The starting design is an antibody Fv modelled against bacterial glycerol-3-phosphate dehydrogenase, where it lies across several helices and the loops next to them. All structures and changes in binding described here come from computation, not experiment.

Target sequence: MHVARIEHLLGRYGSMTSELLAIIKADSTMAEPLPGADDYLRAEVVYATTHEGALHVNDVLTRSTRISIESWDRGVAAAPVVAELMAPILGWSKAEQDAEAKQYLARVEAERLSQEQPDDASADAVRLGLDNAPKAP

Starting design: VH: QVQLQQSGPRLVRPSQTLSLTCAISGDSVSSTGYGWNWIRQSPSRGLEWLGYTYYKSRWNNDYAVSVKSRITVNPDTSRNQFTLQLNSVTPEDTALYYCARARGRGGLNYWGQGTLVTVSS VL: QSALTQPASVSGSPGQSITISCTGTSSSDIRYNPVSWYQQHPDKAPKVLLYYGIPDDSGVSSRFSGSKSGNTASLTISGLQAEDQADYHCSSYTSSNGVVFGGGTKLTVL

Binder residues are marked VH or VL and numbered sequentially along each chain; unmarked residues belong to the target.

In CDR-H1, VH Asp27, VH Ser31 and VH Tyr34 gather around target Arg112, which is flanked on its helix by Glu109 and Glu116. Trp72, in a target loop, packs against VH Tyr52, VH Tyr54 and VH Lys56 of CDR-H2 and VH Arg105 of CDR-H3. VL covers Thr29, Glu32 and Pro35, along with helical surface at Ala77 to Val81 and Asp98 to Leu105.

Each variant is built on, and compared with, the parent sequence, meaning the best design up to that point.

## Variant 1: VH Tyr34 to Glu

VH Tyr34 hydrogen bonds to Glu109 and rests against Arg112. With Glu in its place, the design is a far poorer predicted binder, and Tyr stays. The variant cannot be placed reliably on the target. Losing the ring and bringing a negative charge near Glu109 may both contribute.

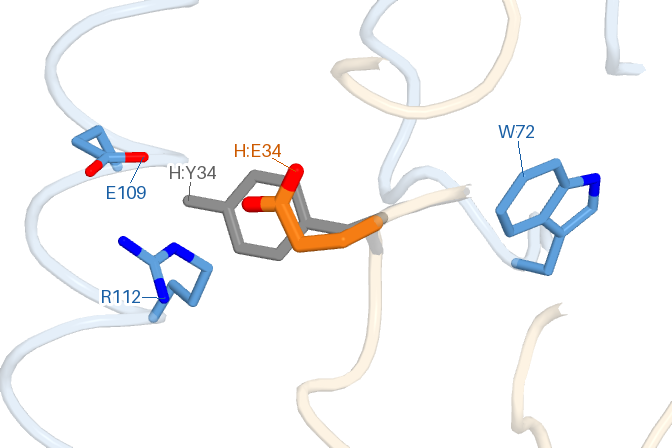
VH Tyr34 to Glu, with the old side chain in gray, the new one in orange, and target Trp72, Glu109 and Arg112 in blue. Dashes in these pictures mark polar contacts in a single prediction; the text goes by what most predictions agree on, which may be fewer bonds.

## Variant 2: VH Ser31 to Val

VH Ser31 forms hydrogen bonds with Arg112 and Glu116. Replacing it with Val has a positive predicted effect, and this variant becomes the parent sequence.

The valine packs against Arg112, Gln115 and Glu116, probably using the carbon stems of these long polar side chains. Elsewhere, VH Arg103 gains a backbone hydrogen bond to Arg112 and VH Arg105 gains hydrogen bonds to Ser71 and Asp73, while VL Ile54 leaves Asp98. Some of the benefit may therefore be indirect.

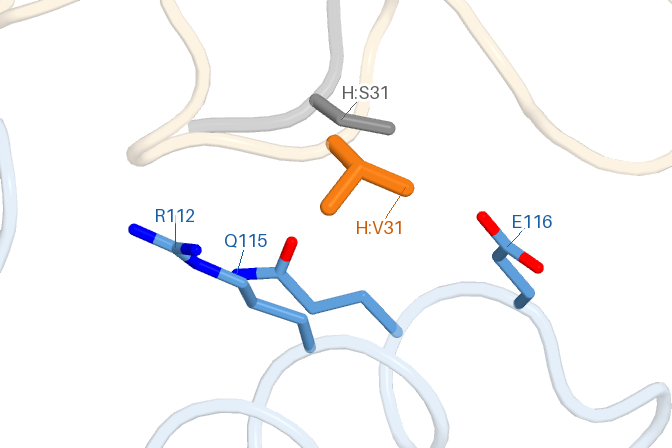
VH Ser31 to Val, beside target Arg112, Gln115 and Glu116.

## Variant 3: VH Tyr54 to Trp, VL Asp57 to Glu

VH Tyr54 lies against Trp72, while VL Asp57, in CDR-L2, now only grazes Lys102. The variant with both replacements ranks far lower and is dropped. No dependable binding arrangement emerges. The larger indole may crowd Trp72, although the replacements are not tested separately.

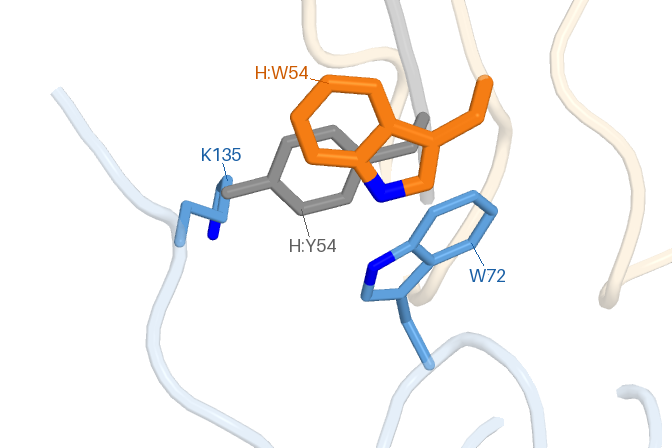
VH Tyr54 to Trp, shown with target Trp72 and Lys135.

## Variant 4: VH Tyr34 to Asn

A short, neutral amide replaces the ring that contacts Glu109 and Arg112. The predicted effect is strongly negative, so the parent sequence stands. The model leaves the new contacts uncertain. Since Asn adds no charge, the result suggests that tyrosine's reach and flat surface matter in themselves.

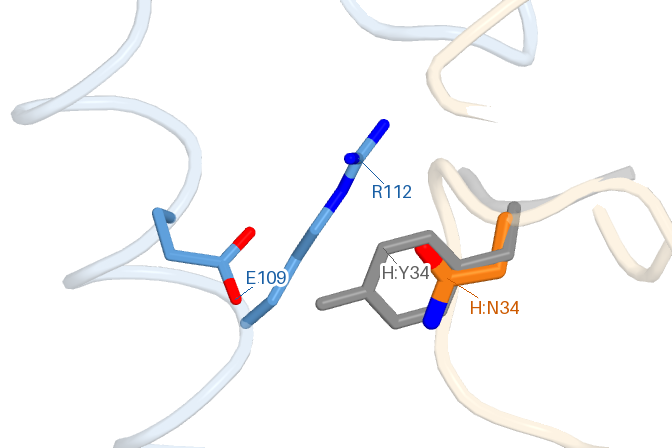
VH Tyr34 to Asn, overlaid on the parent's pose with target Glu109 and Arg112.

## Variant 5: VH Thr32 to Ser, VH Gly33 to Ser

In CDR-H1, VH Thr32 hydrogen bonds to Arg74 and Gln115, and the backbone of VH Gly33 bonds to Arg112. Serine at both positions gives a much poorer predicted binder, and neither is kept. Its position on the target is unresolved. Glycine permits backbone shapes that other residues resist, and threonine's branch can steady a loop, so either loss could disturb CDR-H1.

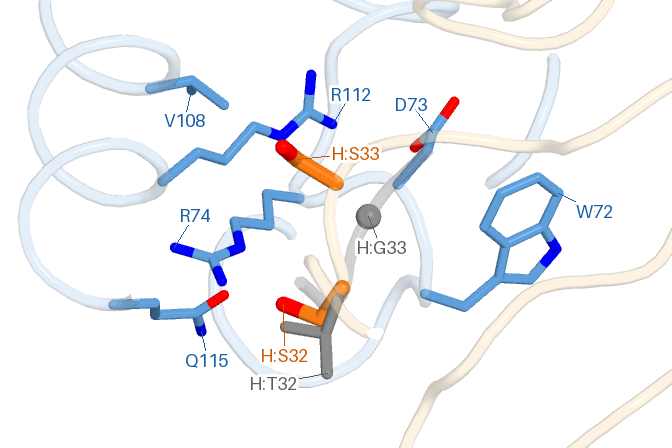
VH Thr32 to Ser and VH Gly33 to Ser, overlaid on the parent's pose near target Trp72, Arg74, Arg112 and Gln115.

## Variant 6: VH Arg101 to Ser, VL Tyr52 to His

VH Arg101, in CDR-H3, makes marginal contact with Glu109, and VL Tyr52, in CDR-L2, covers Ala77 and Pro80. After both replacements the modelled interface deteriorates sharply, and the variant is set aside. There is no trustworthy complex to inspect. The smaller, more polar His may suit that nonpolar patch less well, but removing the arginine could matter too.

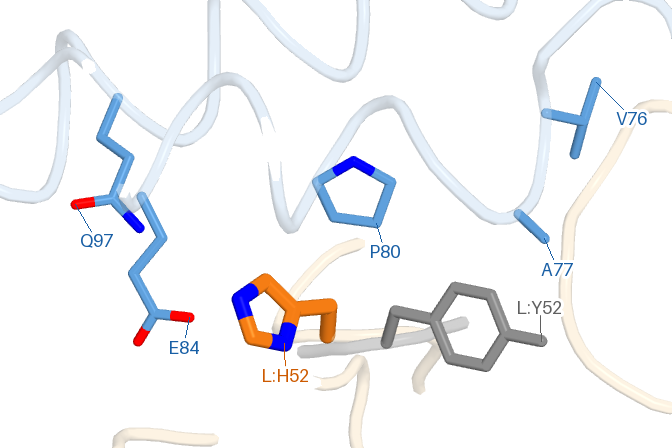
VL Tyr52 to His, with target residues including Val76, Ala77 and Pro80.

## Variant 7: VH Lys56 to Phe, VH Gly104 to Lys

VH Lys56 donates a hydrogen bond to the Ile69 backbone and runs alongside Trp72. VH Gly104, in CDR-H3, lightly brushes Trp72, Asp73 and Val76. This variant ranks far below the parent sequence and is discarded. It settles into no clear pose. Phe cannot supply lysine's hydrogen bond, and a long side chain may not fit where the glycine sits; either could be responsible.

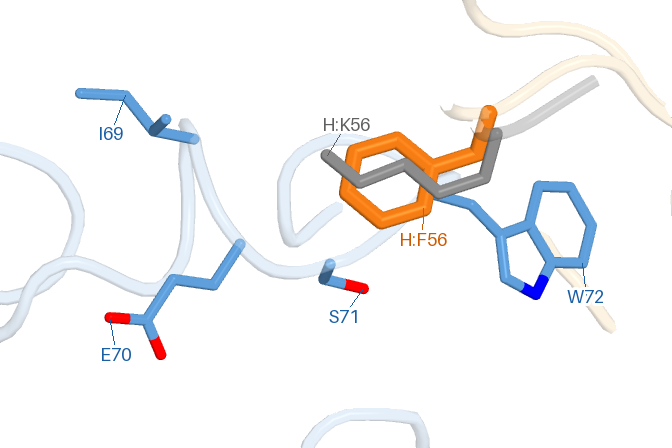
VH Lys56 to Phe, overlaid on the parent's pose with target Ile69, Glu70, Ser71 and Trp72.

## Variant 8: VH Gly33 to Glu, VH Tyr34 to Gln

Both original residues engage Arg112, VH Gly33 through its backbone and VH Tyr34 by packing, and the tyrosine also bonds to Glu109. Together the replacements have a large negative predicted effect and are not retained. The modelled placement is too uncertain to give contacts. The result fits the earlier losses of this ring, though the added glutamate may do its own harm.

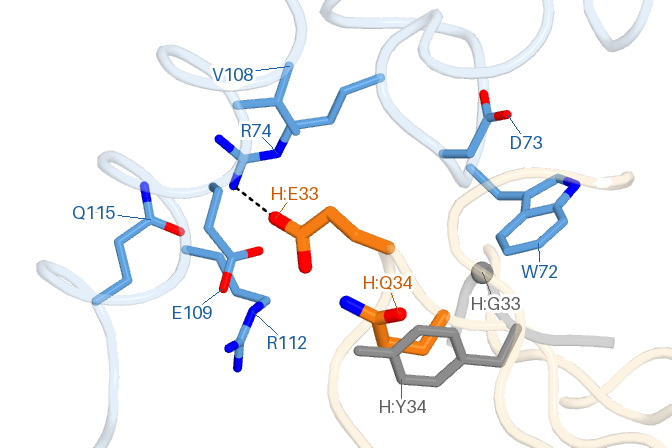
VH Gly33 to Glu and VH Tyr34 to Gln, with target residues including Trp72, Arg74, Glu109 and Arg112.

## Variant 9: VH Val31 to Gln

VH Val31 sits against Arg112, Gln115 and Glu116. The longer, polar Gln makes a poorer predicted binder, so Val remains.

The glutamine still packs against Arg112 and Glu116, and it hydrogen bonds to Gln115 and the Arg112 backbone. New packing also appears elsewhere, at Glu70 and Arg42, but VH Arg105 loses its hydrogen bonds to Gly36, Ser71 and Asp73. The gains may not repay those losses and the cost of stripping water from an amide.

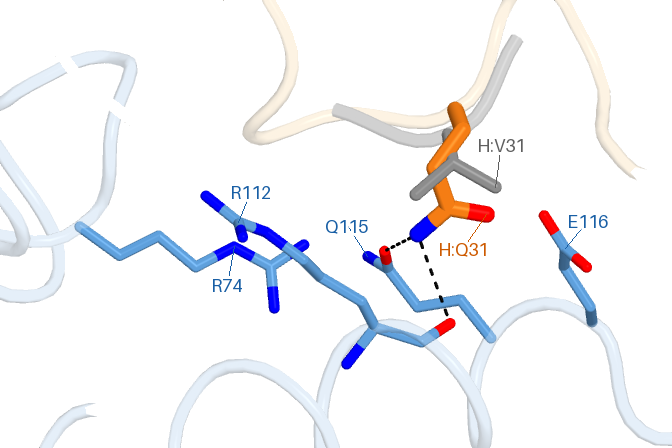
VH Val31 to Gln, among target Arg74, Arg112, Gln115 and Glu116.

## Variant 10: VH Tyr34 to Glu

This replacement is now made in a parent sequence carrying VH Val31, where the tyrosine still contacts Glu109 and Arg112. The variant ranks lower and is not adopted.

This time the contacts can be read: the glutamate packs against Arg112 and forms a salt bridge with it, but sits close to the like-charged Glu109. Arg112 also gains a salt bridge to VH Asp27, yet comes near the positive VH Arg101 and loses its bonds to the backbones of VH Gly33 and VH Arg103. Repulsion and lost hydrogen bonds plausibly outweigh the new charge pairs.

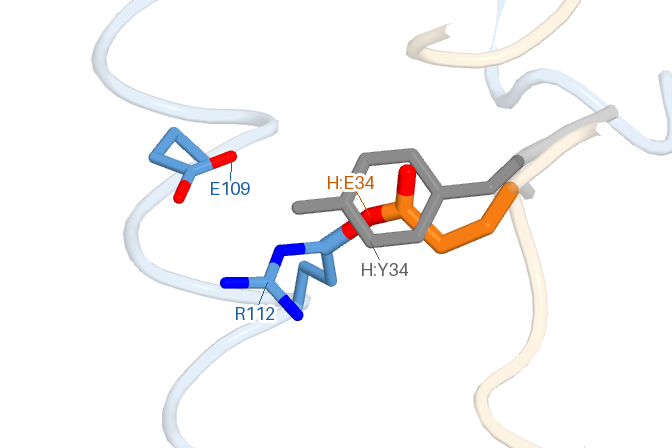
VH Tyr34 to Glu, next to target Glu109 and Arg112.

## Variant 11: VL Tyr32 to His, VL Asp57 to Glu

VL Tyr32, in CDR-L1, rests on Thr29 and Glu32, and VL Asp57 just reaches Lys102. With both replaced, the modelled interface deteriorates, and the parent sequence is unchanged.

The histidine instead packs against Arg42 and hydrogen bonds to it, while VL Glu57 finds no lasting partner. VL Ile54 regains Asp98, but VL Tyr52 loses Ala77. Uncovering Thr29 and Glu32 is a possible cause, though this pair cannot establish it.

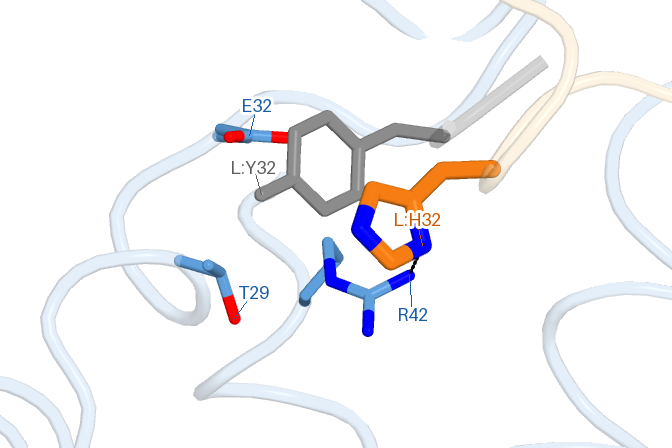
VL Tyr32 to His, with target Thr29, Glu32 and Arg42.

## Variant 12: VH Arg105 to Tyr, VL Asp57 to Glu

VH Arg105 packs against Gly36 and Trp72, hydrogen bonds to Gly36 and Ser71, and holds Asp73 through a salt bridge and a backbone hydrogen bond. VL Asp57 only skims Lys102. The variant is a better predicted binder, and both replacements enter the parent sequence.

VH Tyr105 spreads over Gly36, Trp72, Asp73 and Ala77, hydrogen bonds to Trp72 and keeps the backbone bond to Asp73. VH Tyr52 gains a hydrogen bond to Trp72, and VH Lys56 meets Glu70. VL Tyr51 picks up Ala77 while losing Leu105 and a hydrogen bond to Val76. Because VL Glu57 scarcely contacts Glu109, broader aromatic packing seems the likelier explanation, but neither replacement is tested alone.

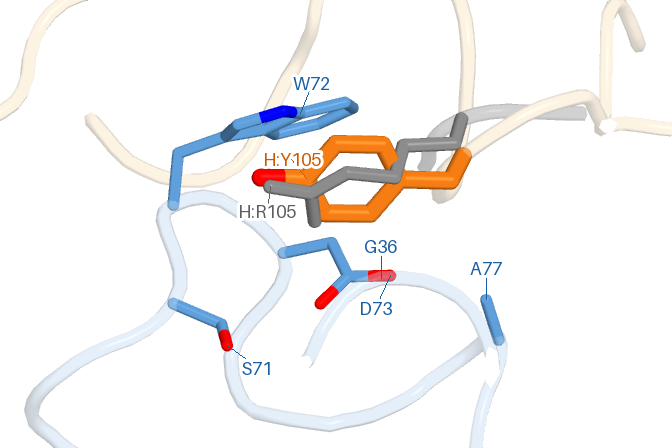
VH Arg105 to Tyr, among target Gly36, Ser71, Trp72, Asp73 and Ala77.

## Variant 13: VH Val31 to Asn

In the current parent sequence, VH Val31 leans on Gln115 and Glu116. Changing it to Asn has a strongly negative predicted effect, and Val is kept. The asparagine makes no stable target contact, and VL Pro34 loses its packing on Val81. An amide again seems ill suited here, although the contacts do not fully explain so large a drop.

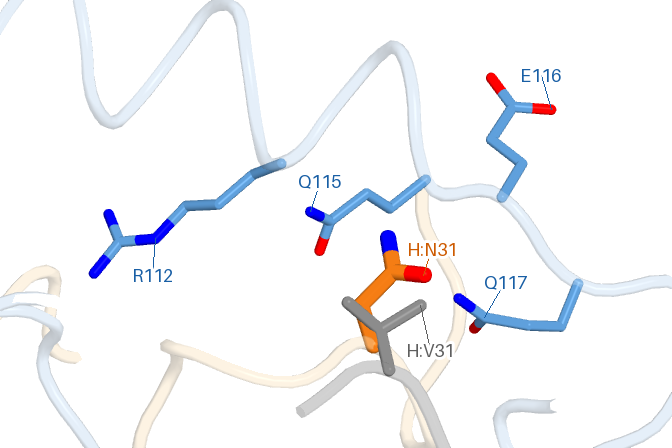
VH Val31 to Asn, with target Arg112, Gln115, Glu116 and Gln117.

## Variant 14: VH Val31 to Pro

Proline replaces the same valine next to Gln115 and Glu116. The variant ranks about level with the parent sequence, which stays in place. The proline only grazes Gln115, and VH Thr32 loses its hydrogen bond to Arg74 and its backbone bond to Gln115. The contacts do not account for this tolerance; a compact, nonpolar residue that stiffens the loop may offset the losses.

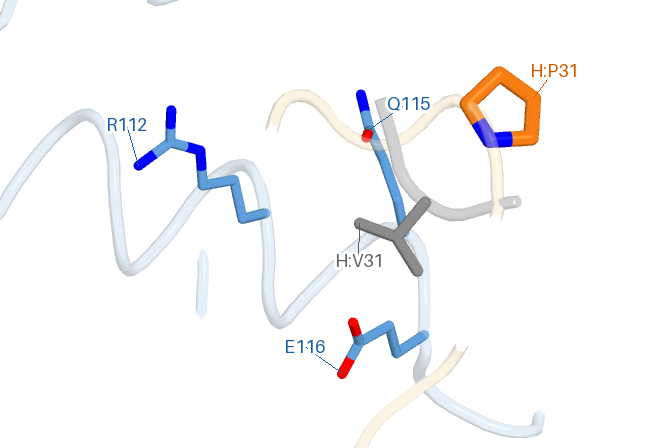
VH Val31 to Pro, beside target Arg112, Gln115 and Glu116.

## Variant 15: VL Tyr32 to Phe, VL Asn33 to Pro

VL Tyr32 lies on Thr29 and Glu32, whereas VL Asn33 has no persistent target contact. The modelled interface improves with this pair, and both replacements are carried forward.

Phe keeps the same packing partners, Pro makes no steady contact, and VH Thr32 loses its backbone bond to Gln115, so the contacts leave the gain unexplained. Proline may preorganize CDR-L1, or removing the hydroxyl may make the ring easier to bury.

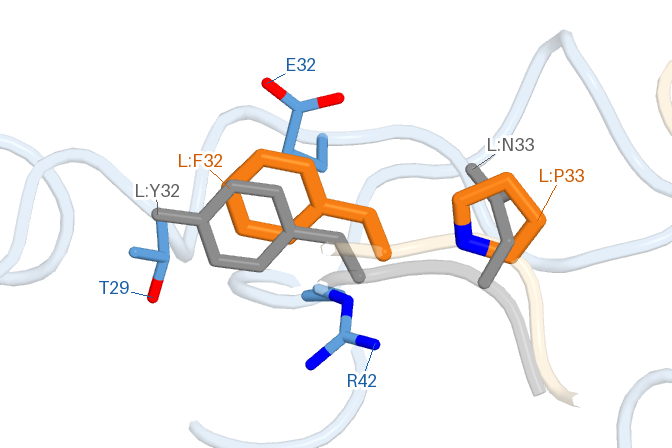
VL Tyr32 to Phe and VL Asn33 to Pro, with target Thr29, Glu32 and Arg42.

## Variant 16: VH Tyr52 to Lys, VH Tyr105 to Asn

Both tyrosines pack against Trp72 and hydrogen bond to it, and VH Tyr105 also contacts Gly36, Asp73 and Ala77. Replacing them yields a far poorer predicted binder, so both are retained. The model finds no convincing fit to the target. Removing much of the aromatic surface around Trp72 is the likely cause, with each replacement's share unknown.

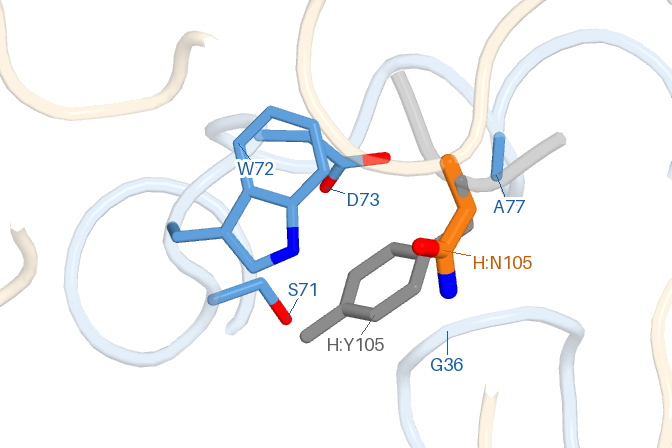
VH Tyr105 to Asn, overlaid on the parent's pose with target Gly36, Ser71, Trp72, Asp73 and Ala77.

## The resulting design

Variant 15 is the best design overall, a far better predicted binder than the start, with a confidently modelled interface. It carries VH Ser31 to Val, VH Arg105 to Tyr, VL Tyr32 to Phe, VL Asn33 to Pro and VL Asp57 to Glu.

Final sequence: VH: QVQLQQSGPRLVRPSQTLSLTCAISGDSVSVTGYGWNWIRQSPSRGLEWLGYTYYKSRWNNDYAVSVKSRITVNPDTSRNQFTLQLNSVTPEDTALYYCARARGYGGLNYWGQGTLVTVSS VL: QSALTQPASVSGSPGQSITISCTGTSSSDIRFPPVSWYQQHPDKAPKVLLYYGIPDESGVSSRFSGSKSGNTASLTISGLQAEDQADYHCSSYTSSNGVVFGGGTKLTVL

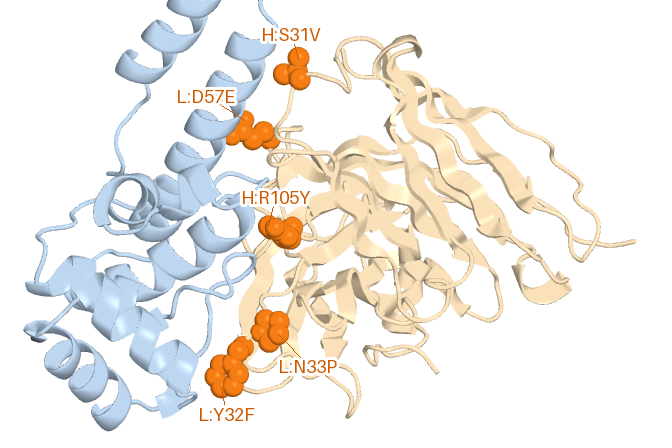
The whole final complex, with the target in pale blue, the binder in pale orange and side chains that differ from the start as orange spheres.

## What this target wants from a binder

The predictions favor an aromatic setting for target Trp72, supplied by VH Tyr52, VH Tyr54 and VH Tyr105, with VH Lys56 bonding to the nearby Ile69 backbone. Along the Arg112 helix, they favor keeping VH Tyr34 and placing a compact nonpolar residue at VH position 31, where Val and Pro fare similarly.

On VL, the favored design has Phe at VL position 32 against Thr29 and Glu32, followed by VL Pro33. VL Pro34, VL Tyr51, VL Tyr52 and VL Ile54 provide nonpolar and aromatic cover for Pro35, Val76, Ala77, Pro80, Val81 and Ala101. VL Glu57 has no demonstrated benefit of its own.

The predictions disfavor amides at VH position 31 and acidic or small polar replacements for VH Tyr34, even when these add a hydrogen bond or salt bridge. Evidence from paired replacements, which is less certain, also argues against replacing VH Gly33 or VH Gly104, putting His in place of VL Tyr52 or the ring at VL position 32, and enlarging or removing the rings around Trp72.